BamD is a bacterial outer membrane protein assembly factor, part of the machinery that inserts β-barrel proteins into that membrane. The site considered here is a mostly helical surface that mixes charged side chains with hydrophobic patches, bordered by a loop near the C-terminus. The binder is a 119-residue nanobody.

Target sequence: MWGRAHQDQQLPKDERHSQEQRKRFLKRMAPLLYAGLVGLSLLLTTLAAPQGNVSRGPLLDPRSPELERAARHDLEVARFYIKRKKWKAAEGRLQAIVRDHPAFSRIAEVYFLLGEVYRHTGRRDLAIELYSRVIEEFPTHEFAEQARERLRSMGASPTKGGA

Starting nanobody: QVQLQESGGGLVQPGGSLRLSCAASGFTFGHFSMSWVRQAPGEGREWVSSISLSGRDIYYADSVKGRFTIARDNVKNTLYLLMDSLKSDDTAVYYCAREFEVTGRFSSWGQGTQVTVSS

The predicted pose of the binder on its target:
């Protein structure tokens, strides 16, 4: 649900400055996304809710059927772009899922496919990170096995730190 | 299982130097970007510095640029922060954080080490 920007329990001037510097950092990764930092602060301080057309459940449900459908749609579009080798278009859709739907039921596939996009576009470090995230978070998933194979082929087989 | 353990904090006079270390285990250290983040008493957390998995890309907050140096040793699974020309404004608990660079969020934190700069 959230990293440091996501867990803004207090927003003093120092925290806002750090977030701005993080945004400059993310811009250097330009094919990456921006939006994860902007969309995440909603829960704590009751950031301005989306305009009143939104149906809300009784509690925040990160896997509501509406959210699952939206993420599934973006995933299917991304898969279509990957089949056609439209890597940049796929990237945008996959990044949107990571940003807006971190609890998506198929998030392991999303991380793996985004890793494939980064590998095919020469962004080795980002691909390694995504494959490693799949392996760590979903170790028995079929995409974790594929991620291990990719890391092996890249000469970056995982090792546990200090073990 | 991710474990991050900071050390090297302490009391130092203004203008002094400290070296912080962060021992990492439970994950493939060389596959993740790492950051230092600090929190002064009664304040929010402030990003200090980040380093990419290979060590090739390094970033500093404006408040520490030119005074602090981040480094990593992927053989020893250790992250470092060399702090020079310390000021009272640098007084904080310093945390080692694992970064998920794709989202710009921190996915794991250490317990922190206290740095106190006092005249």
């Amino acid at each position: 649900m959230w990293g440091r920007a996501h867990q803004d329990q207090q927003l003093p001037k120092d925290e806002r400055h750090s977030q701005e510097q993080r945004k400059r950092f993310l811009k250097r990764m330009a094919p990456l996304l921006y939006a994860g930092l902007v969309g995440l602060s909603l829960l704590l301080t009751t950031l301005a809710a989306p305009q009143g057309n939104v149906s809300r459940g009784p509690l925040l449900d990160p896997r509501s059927p509406e959210l699952e459908r939206a993420a599934r749609h973006d995933l299917e579009v991304a898969r279509f772009y990957i089949k056609r080798k439209k890597w940049k278009a796929a990237e945008g859709r996959l990044q949107a899922i990571v940003r807006d739907h971190p609890a998506f039921s198929r998030i392991a596939e999303v991380y793996f496919l985004l890793g494939e996009v980064y590998r095919h576009t020469g962004r080795r470090d980002l691909a390694i990170e995504l494959y490693s995230r799949v392996i760590e978070e979903f170790p028995t998933h079929e995409f974790a096995e594929q991620a291990r194979e990719r890391l092996r082929s890249m000469g970056a087989s995982p090792t546990k730190g200090g073990a | 299982q991710v474990q991050l353990q900071e050390s090297g904090g302490g009391l130092v006079q203004p203008g002094g130097s400290l070296r912080l270390s962060c021992a990492a285990s439970g994950f493939t250290f060389g596959h993740f970007s790492m950051s230092w983040v600090r929190q002064a008493p009664g304040e929010g957390r402030e990003w200090v510095s980040s380093i990419s998995l290979s060590g090739r890309d390094i970033y500093y907050a404006d408040s520490v640029k030119g005074r602090f140096t981040i480094a990593r040793d992927n053989v020893k699974n250790t992250l470092y922060l060399l702090m020079d020309s310390l000021k009272s404004d640098d007084t904080a608990v310093y945390y080692c954080a694992r970064e998920f660079e794709v989202t710009g969020r921190f996915s794991s934190w250490g317990q922190g080490t206290q740095v106190t700069v006092s005249s």

All structures and binding changes described here are computational predictions, not experimental observations. Residues are numbered sequentially along each chain, without an antibody numbering scheme.

In the starting design, H31 and F32 of CDR1 lie against the BamD helix that carries E129 and S132, while L53 of CDR2 meets BamD D125 and I128. CDR3 contributes both charged and hydrophobic contacts. Each mutant is made from, and compared with, the current lead, which at first is this starting design.

F100M, in CDR3, sharply decreases predicted affinity. The phenylalanine rests against BamD Y111, E129, L130 and R133, and with methionine the model cannot place the nanobody reliably. Methionine is hydrophobic too, so the broad, rigid ring is probably what this patch needs.

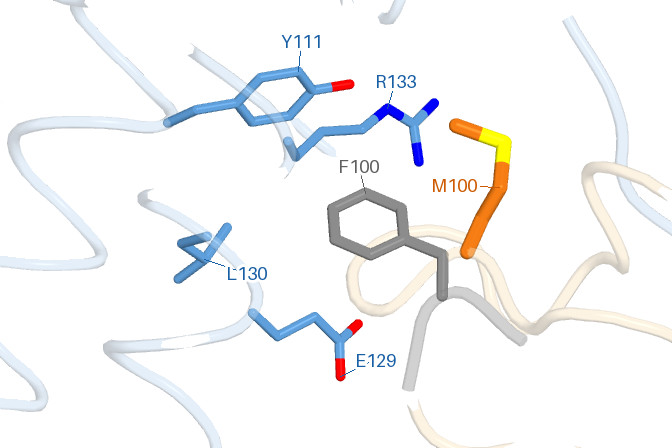
F100M beside BamD Y111, E129, L130 and R133, with the old side chain gray, the new one orange and target residues blue. Throughout, dashed lines are the polar contacts of just the one model drawn; the text follows the consensus of the predictions, so the two can differ.

E101S, at the neighboring position, makes predicted binding much stronger. The glutamate contacts BamD L126 and forms a backbone hydrogen bond to BamD E129, but this brings two negative charges close together. Serine keeps the backbone bond and adds a side-chain hydrogen bond to E129, plausibly turning repulsion into attraction. The nanobody also shifts: its F100 trades BamD E129 for V98, and its V102 backbone bonds to BamD R99. This mutant becomes the current lead.

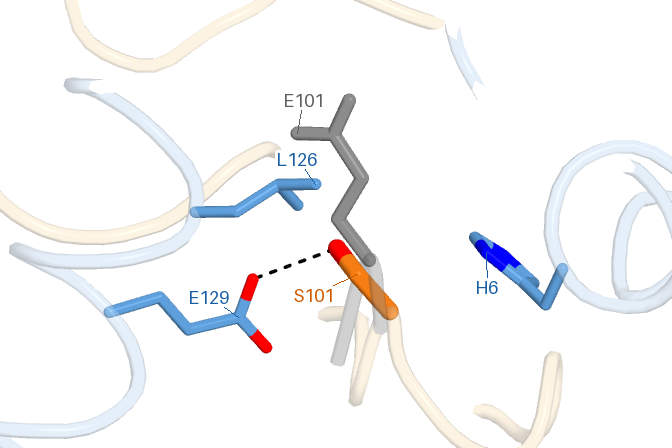
E101S with BamD H6, L126 and E129.

V102W is computed to be highly unfavorable. In the current lead, this CDR3 valine nestles among BamD Q95, V98, L114 and L130. Tryptophan instead lies against BamD R22, with the nanobody in a different orientation, which suggests that the indole is too large for the valine's niche.

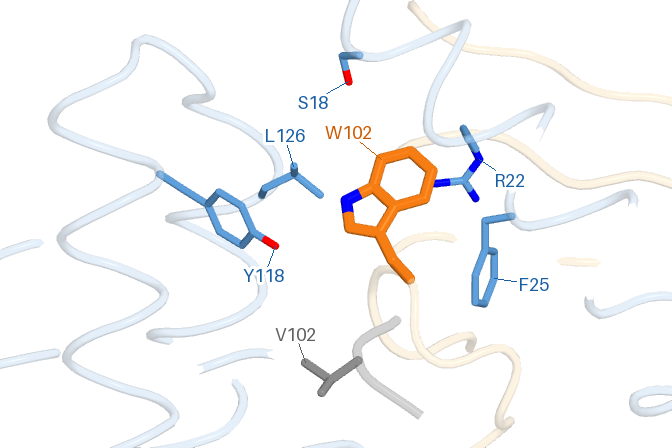
V102W with BamD S18, R22, F25, Y118 and L126.

With V102L, predicted binding is much weaker. Leucine keeps the contact with BamD L114 and reaches Y118, but gives up the valine's other partners, including the backbone bond to BamD R99. New hydrogen bonds from nanobody S33 and S54 in the shifted complex do not compensate. Even one extra carbon, with a different branching pattern, seems to fit poorly.

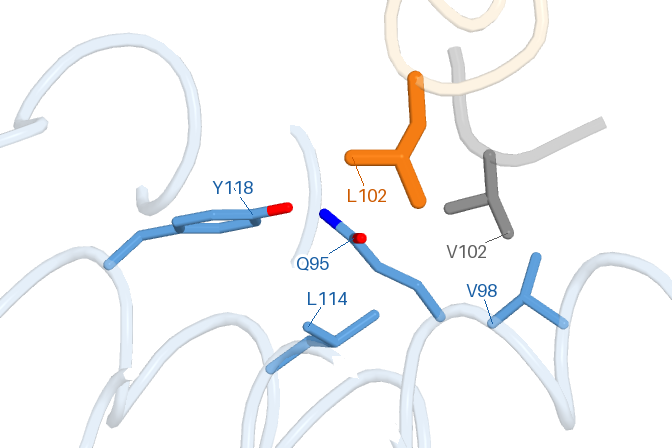
V102L among BamD Q95, V98, L114 and Y118.

The CDR3 mutant E99D/S101D/F106T is far less likely to bind, by the model, and yields no dependable complex. In the current lead, nanobody E99 only grazes BamD E129, and F106 has no lasting partner. Aspartate at 101 would return a negative charge to the vicinity of E129, a plausible cause, although the three substitutions are not separated.

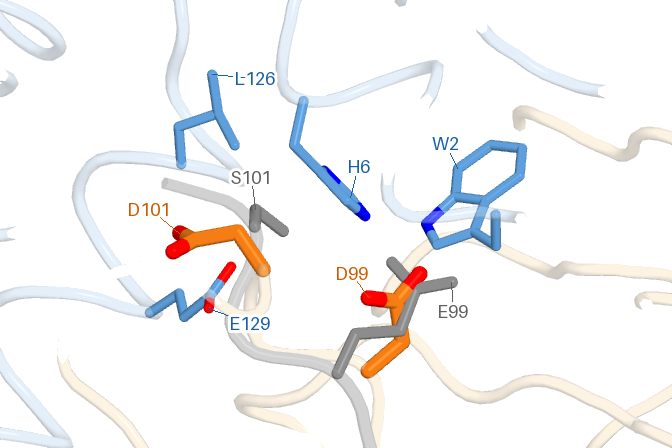
S101D and E99D with BamD W2, H6, L126 and E129.

T103K, also in CDR3, causes a large drop in predicted affinity. The threonine makes only glancing contact with BamD V98 and R99, and the lysine mutant has no well-defined placement. A long, positive side chain may be unwelcome near that arginine, but such light contacts do not explain the size of the loss.

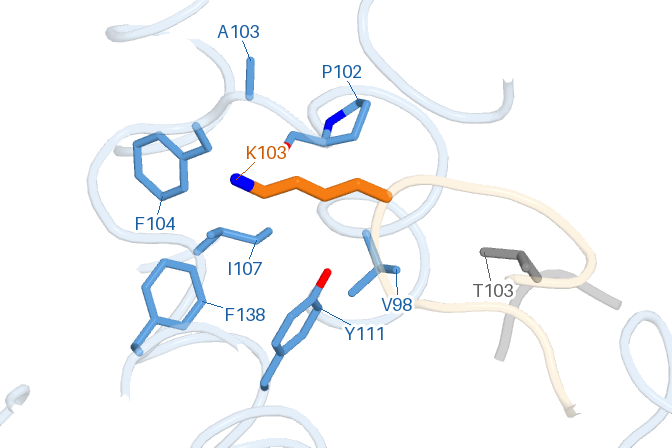
T103K with BamD V98, Y111 and surrounding residues.

F32A, in CDR1, leaves predicted affinity about the same, and the current lead is retained. The ring's contacts with BamD E129 and S132 disappear, while the nanobody shifts and its S54 gains a hydrogen bond to BamD D125. Either the ring contributes little or the new bond offsets its removal. A residue can sit in the interface without being essential.

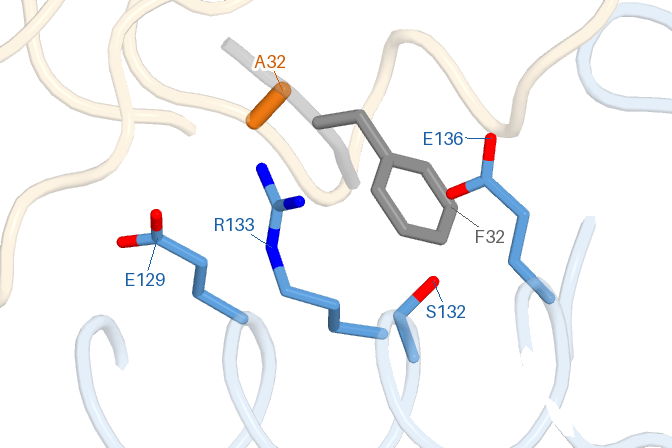
F32A beside BamD E129, S132, R133 and E136.

For S50D/F100M/S101I, predicted binding is far weaker. The nanobody docks differently, and position 50 in CDR2 has no stable contact before or after. M100 merely brushes BamD R133 and E137. I101 touches BamD E129 and L130 but loses the serine's hydrogen bonds. F100M is already damaging alone in the starting design, so it probably accounts for part of this result.

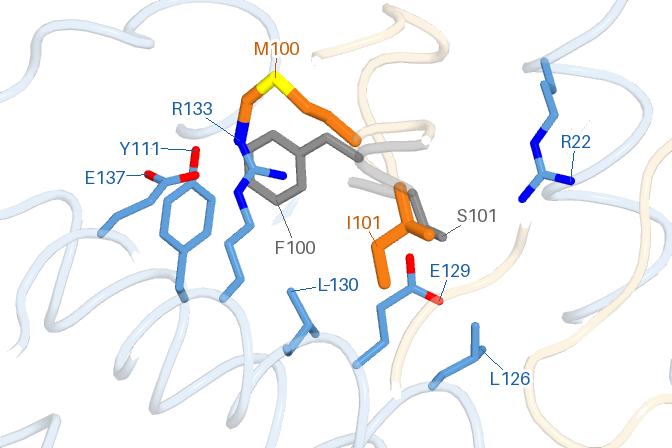
S101I and F100M with BamD residues including Y111, E129, L130 and R133.

S52D/Y59N/R98I greatly decreases predicted affinity, leaving no credible binding mode. In CDR2, S52D would put an acid near BamD D125, and Y59N removes a ring that leans on BamD L26. In CDR3, R98I removes a salt bridge to BamD E136, though it also relieves a close approach to the positive BamD R133. Any of the three could be responsible.

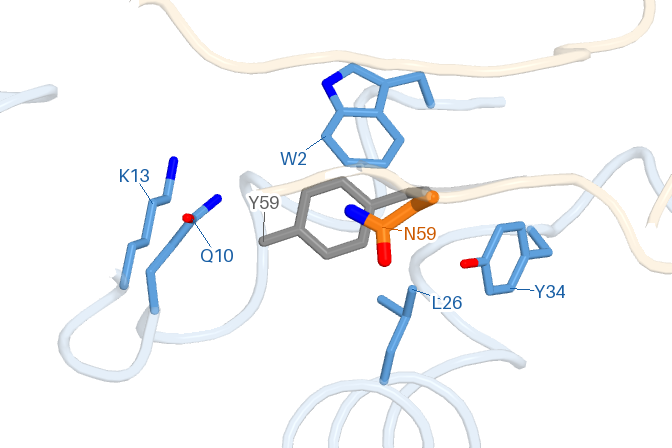
Y59N with BamD W2, Q10, K13, L26 and Y34.

R98K/F100L is computed to be strongly unfavorable, and the model settles on no clear complex. Both substitutions preserve chemical class while changing shape. Lysine may not reproduce the arginine's salt bridge with BamD E136, and leucine lacks the flat face that meets BamD V98, Y111 and R133. This pair alone cannot apportion the loss.

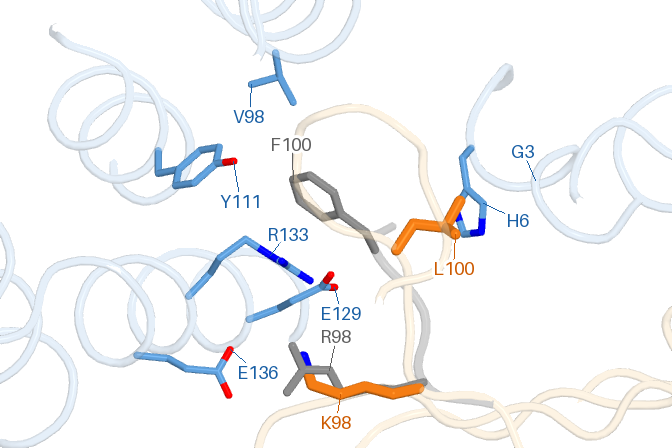
F100L and R98K with BamD residues including V98, Y111, R133 and E136.

With L53F/R98G/S101G, the model finds binding much less likely and cannot position the nanobody with confidence. L53F enlarges a side chain that lies against BamD D125 and I128. The glycines remove the salt bridge to BamD E136 and the hydroxyl bond to E129, and they may also make CDR3 too flexible.

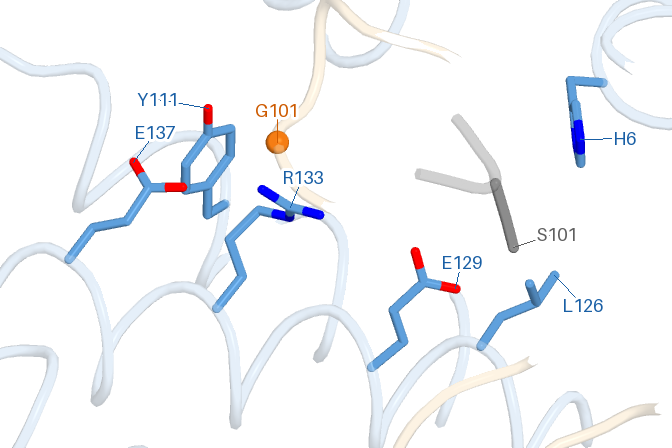
S101G with BamD residues including L126, E129 and R133.

Predicted affinity falls steeply for R98I/S101E, which has no reliable docked structure. Glutamate at 101 restores the like charge near BamD E129, so this mutant is simply the starting design plus R98I. Since the starting design does have a defined interface, the comparison suggests that nanobody R98 and its salt bridge to BamD E136 matter in their own right.

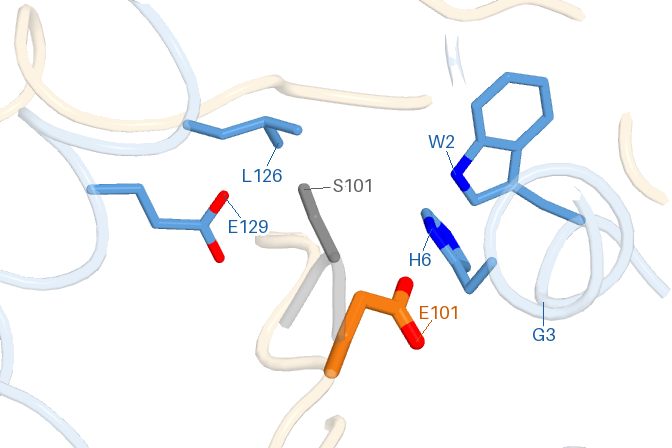
S101E with BamD W2, G3, H6, L126 and E129.

S50W/S52R/S101T makes predicted binding much weaker. Locally the contacts look reasonable: R52 forms a salt bridge with BamD D125, T101 keeps the hydrogen bonds to BamD E129 and touches L126, and W50 finds no consistent partner. However, the nanobody shifts, and its V102 loses both the backbone bond to BamD R99 and the contact with L130. Those losses may outweigh the new salt bridge, which is a reason to inspect the whole interface after any substitution.

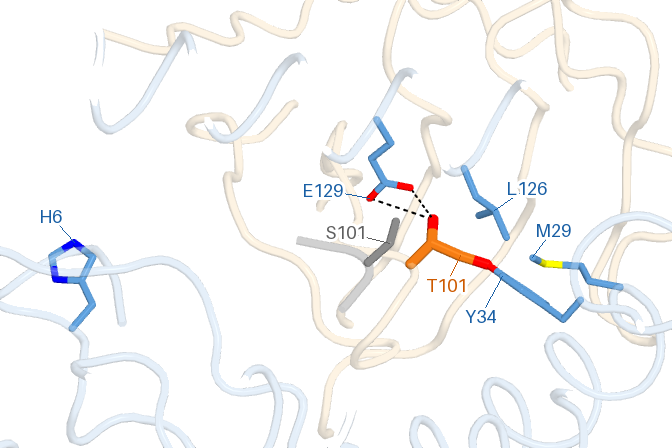
S101T with BamD H6, M29, Y34, L126 and E129.

F100L on its own sharply decreases predicted affinity. Without the ring against BamD V98, Y111 and R133, no trustworthy complex emerges. This substitution is therefore enough to explain the R98K/F100L result, and the effect of lysine at 98 remains unknown. Together with F100M, it suggests that hydrophobicity alone is insufficient at position 100.

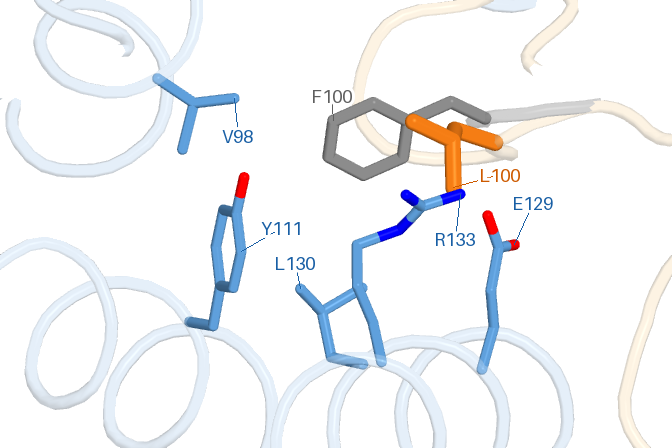
F100L among BamD V98, Y111, E129, L130 and R133.

L53S/R105V/F106Y increases predicted affinity. Serine at 53 exchanges the leucine's contacts with BamD D125 and I128 for a hydrogen bond to D125. As the nanobody shifts, its S52 and S54 also bond to that aspartate, while its R56 loses a salt bridge to it. In CDR3, position 105 gives up a faint contact with BamD H6, and Y106 just reaches BamD R28. The hydroxyl network around D125 is an appealing explanation, but no mutant isolates it. All three substitutions are carried into the current lead, joining E101S.

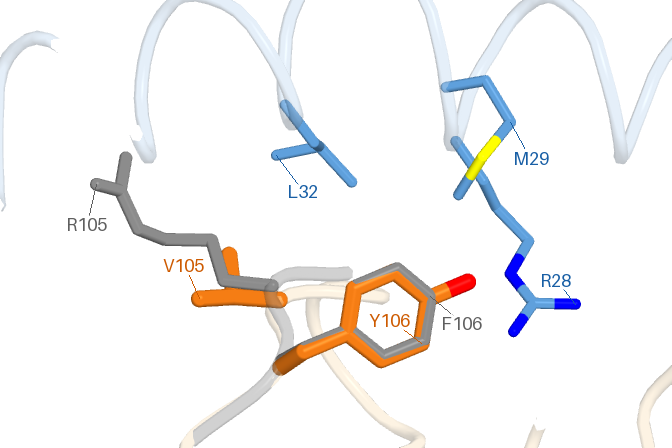
F106Y and R105V with BamD R28, M29 and L32.

H31F/I58T is far less likely to bind, by the model, and its placement is uncertain. H31 in CDR1 fits among BamD I128, S132, L151 and P158, hydrogen bonding to S132 and to the backbone of A156. Phenylalanine supplies a ring but can make neither bond. Because I58 in CDR2 has no persistent target contact, H31F is the likelier cause, though an indirect effect of I58T is possible.

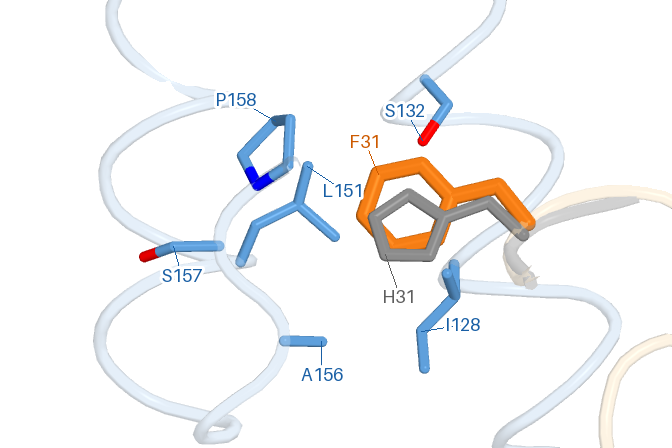
H31F among BamD I128, S132, L151, A156, S157 and P158.

For F32Q/T103I, predicted binding is much weaker, with no convincing bound arrangement. In the current lead, F32 lies against BamD E129 and S132, and T103 now rests on BamD R99. The tolerance of F32A and the loss with T103K point tentatively to position 103, but glutamine at 32 need not behave like alanine.

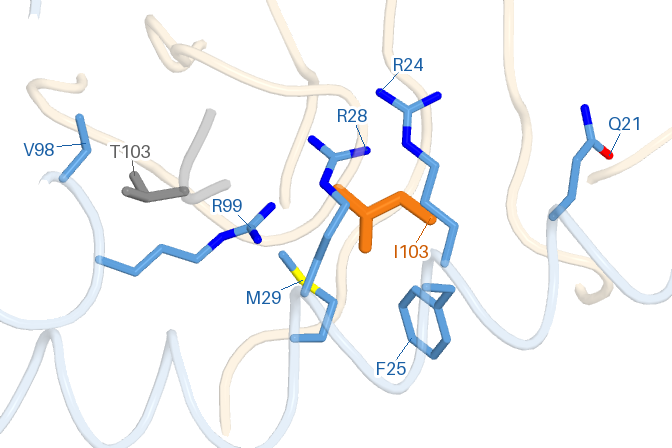
T103I with BamD residues including F25, R28, V98 and R99.

Y106I/S107T, in CDR3, is computed to be favorable. Where the tyrosine only skims BamD R28, isoleucine settles against BamD F25, a good hydrophobic match. T107 lightly touches BamD R133, whereas the serine has no regular partner. The nanobody shifts so that its T28 bonds to the backbone of BamD T159, its H31 gains contact with BamD A156, and its R98 no longer crowds the like charge of R133. Nanobody S53 loses its bond to BamD D125. The gain may thus be spread across the interface, and neither substitution can take sole credit. Both are kept.

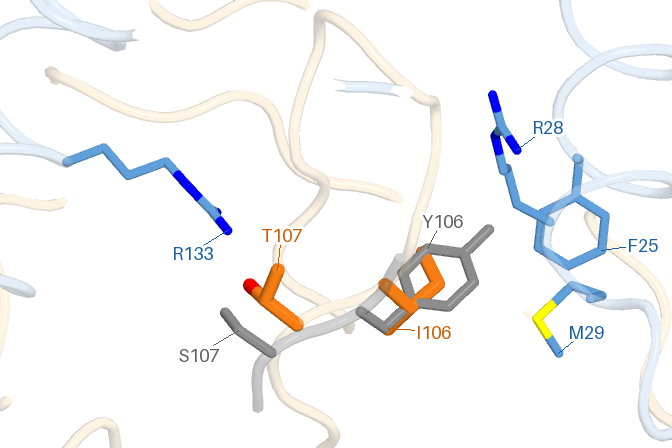
Y106I and S107T with BamD F25, R28, M29 and R133.

This mutant is the best design of the series. Relative to the start it carries L53S/E101S/R105V/F106I/S107T, its predicted binding is much stronger, and its interface is modelled with confidence.

Final nanobody: QVQLQESGGGLVQPGGSLRLSCAASGFTFGHFSMSWVRQAPGEGREWVSSISSSGRDIYYADSVKGRFTIARDNVKNTLYLLMDSLKSDDTAVYYCAREFSVTGVITSWGQGTQVTVSS

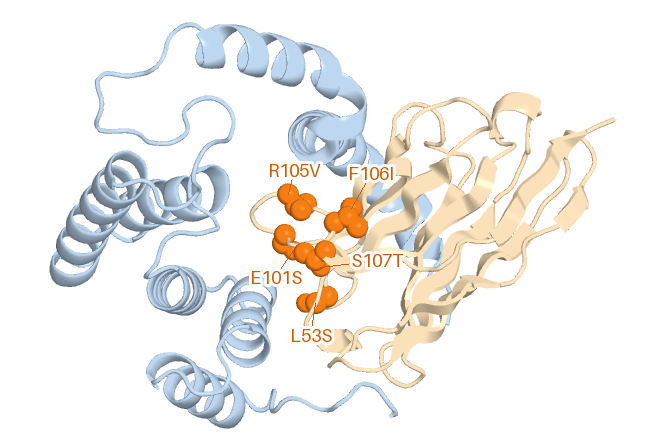
The final complex, with BamD pale blue, the nanobody pale orange and the side chains that differ from the start as orange spheres.

The predictions favor a binder whose CDR3 closely matches the surface around BamD E129. That means an arginine at 98 to pair with BamD E136, a phenylalanine at 100 against BamD V98, Y111, L130 and R133, and a compact valine at 102 beside BamD Q95, V98 and L114. At 101, a small, neutral hydrogen-bond donor suits E129, and serine there gives the only gain traced to a single substitution. Threonine at 103, next to BamD R99, is best retained.

Around this core, the favored design keeps a histidine at 31 that combines ring contacts with hydrogen bonds, while nanobody F27 and T28 bond to the backbone of the target's C-terminal loop. It also offers CDR2 serines near BamD D125 and an isoleucine at 106 for BamD F25, although the support for these comes from combined substitutions. The ring at nanobody position 32 appears dispensable.

The predictions argue against an acid at 101, methionine or leucine at 100, larger side chains at 102 and lysine at 103. Less directly, they argue against removing the charge at 98 or the hydrogen-bonding ring at 31. Even a conservative substitution in this CDR3 core can cost a great deal of predicted affinity, so shape deserves as much attention as chemical class.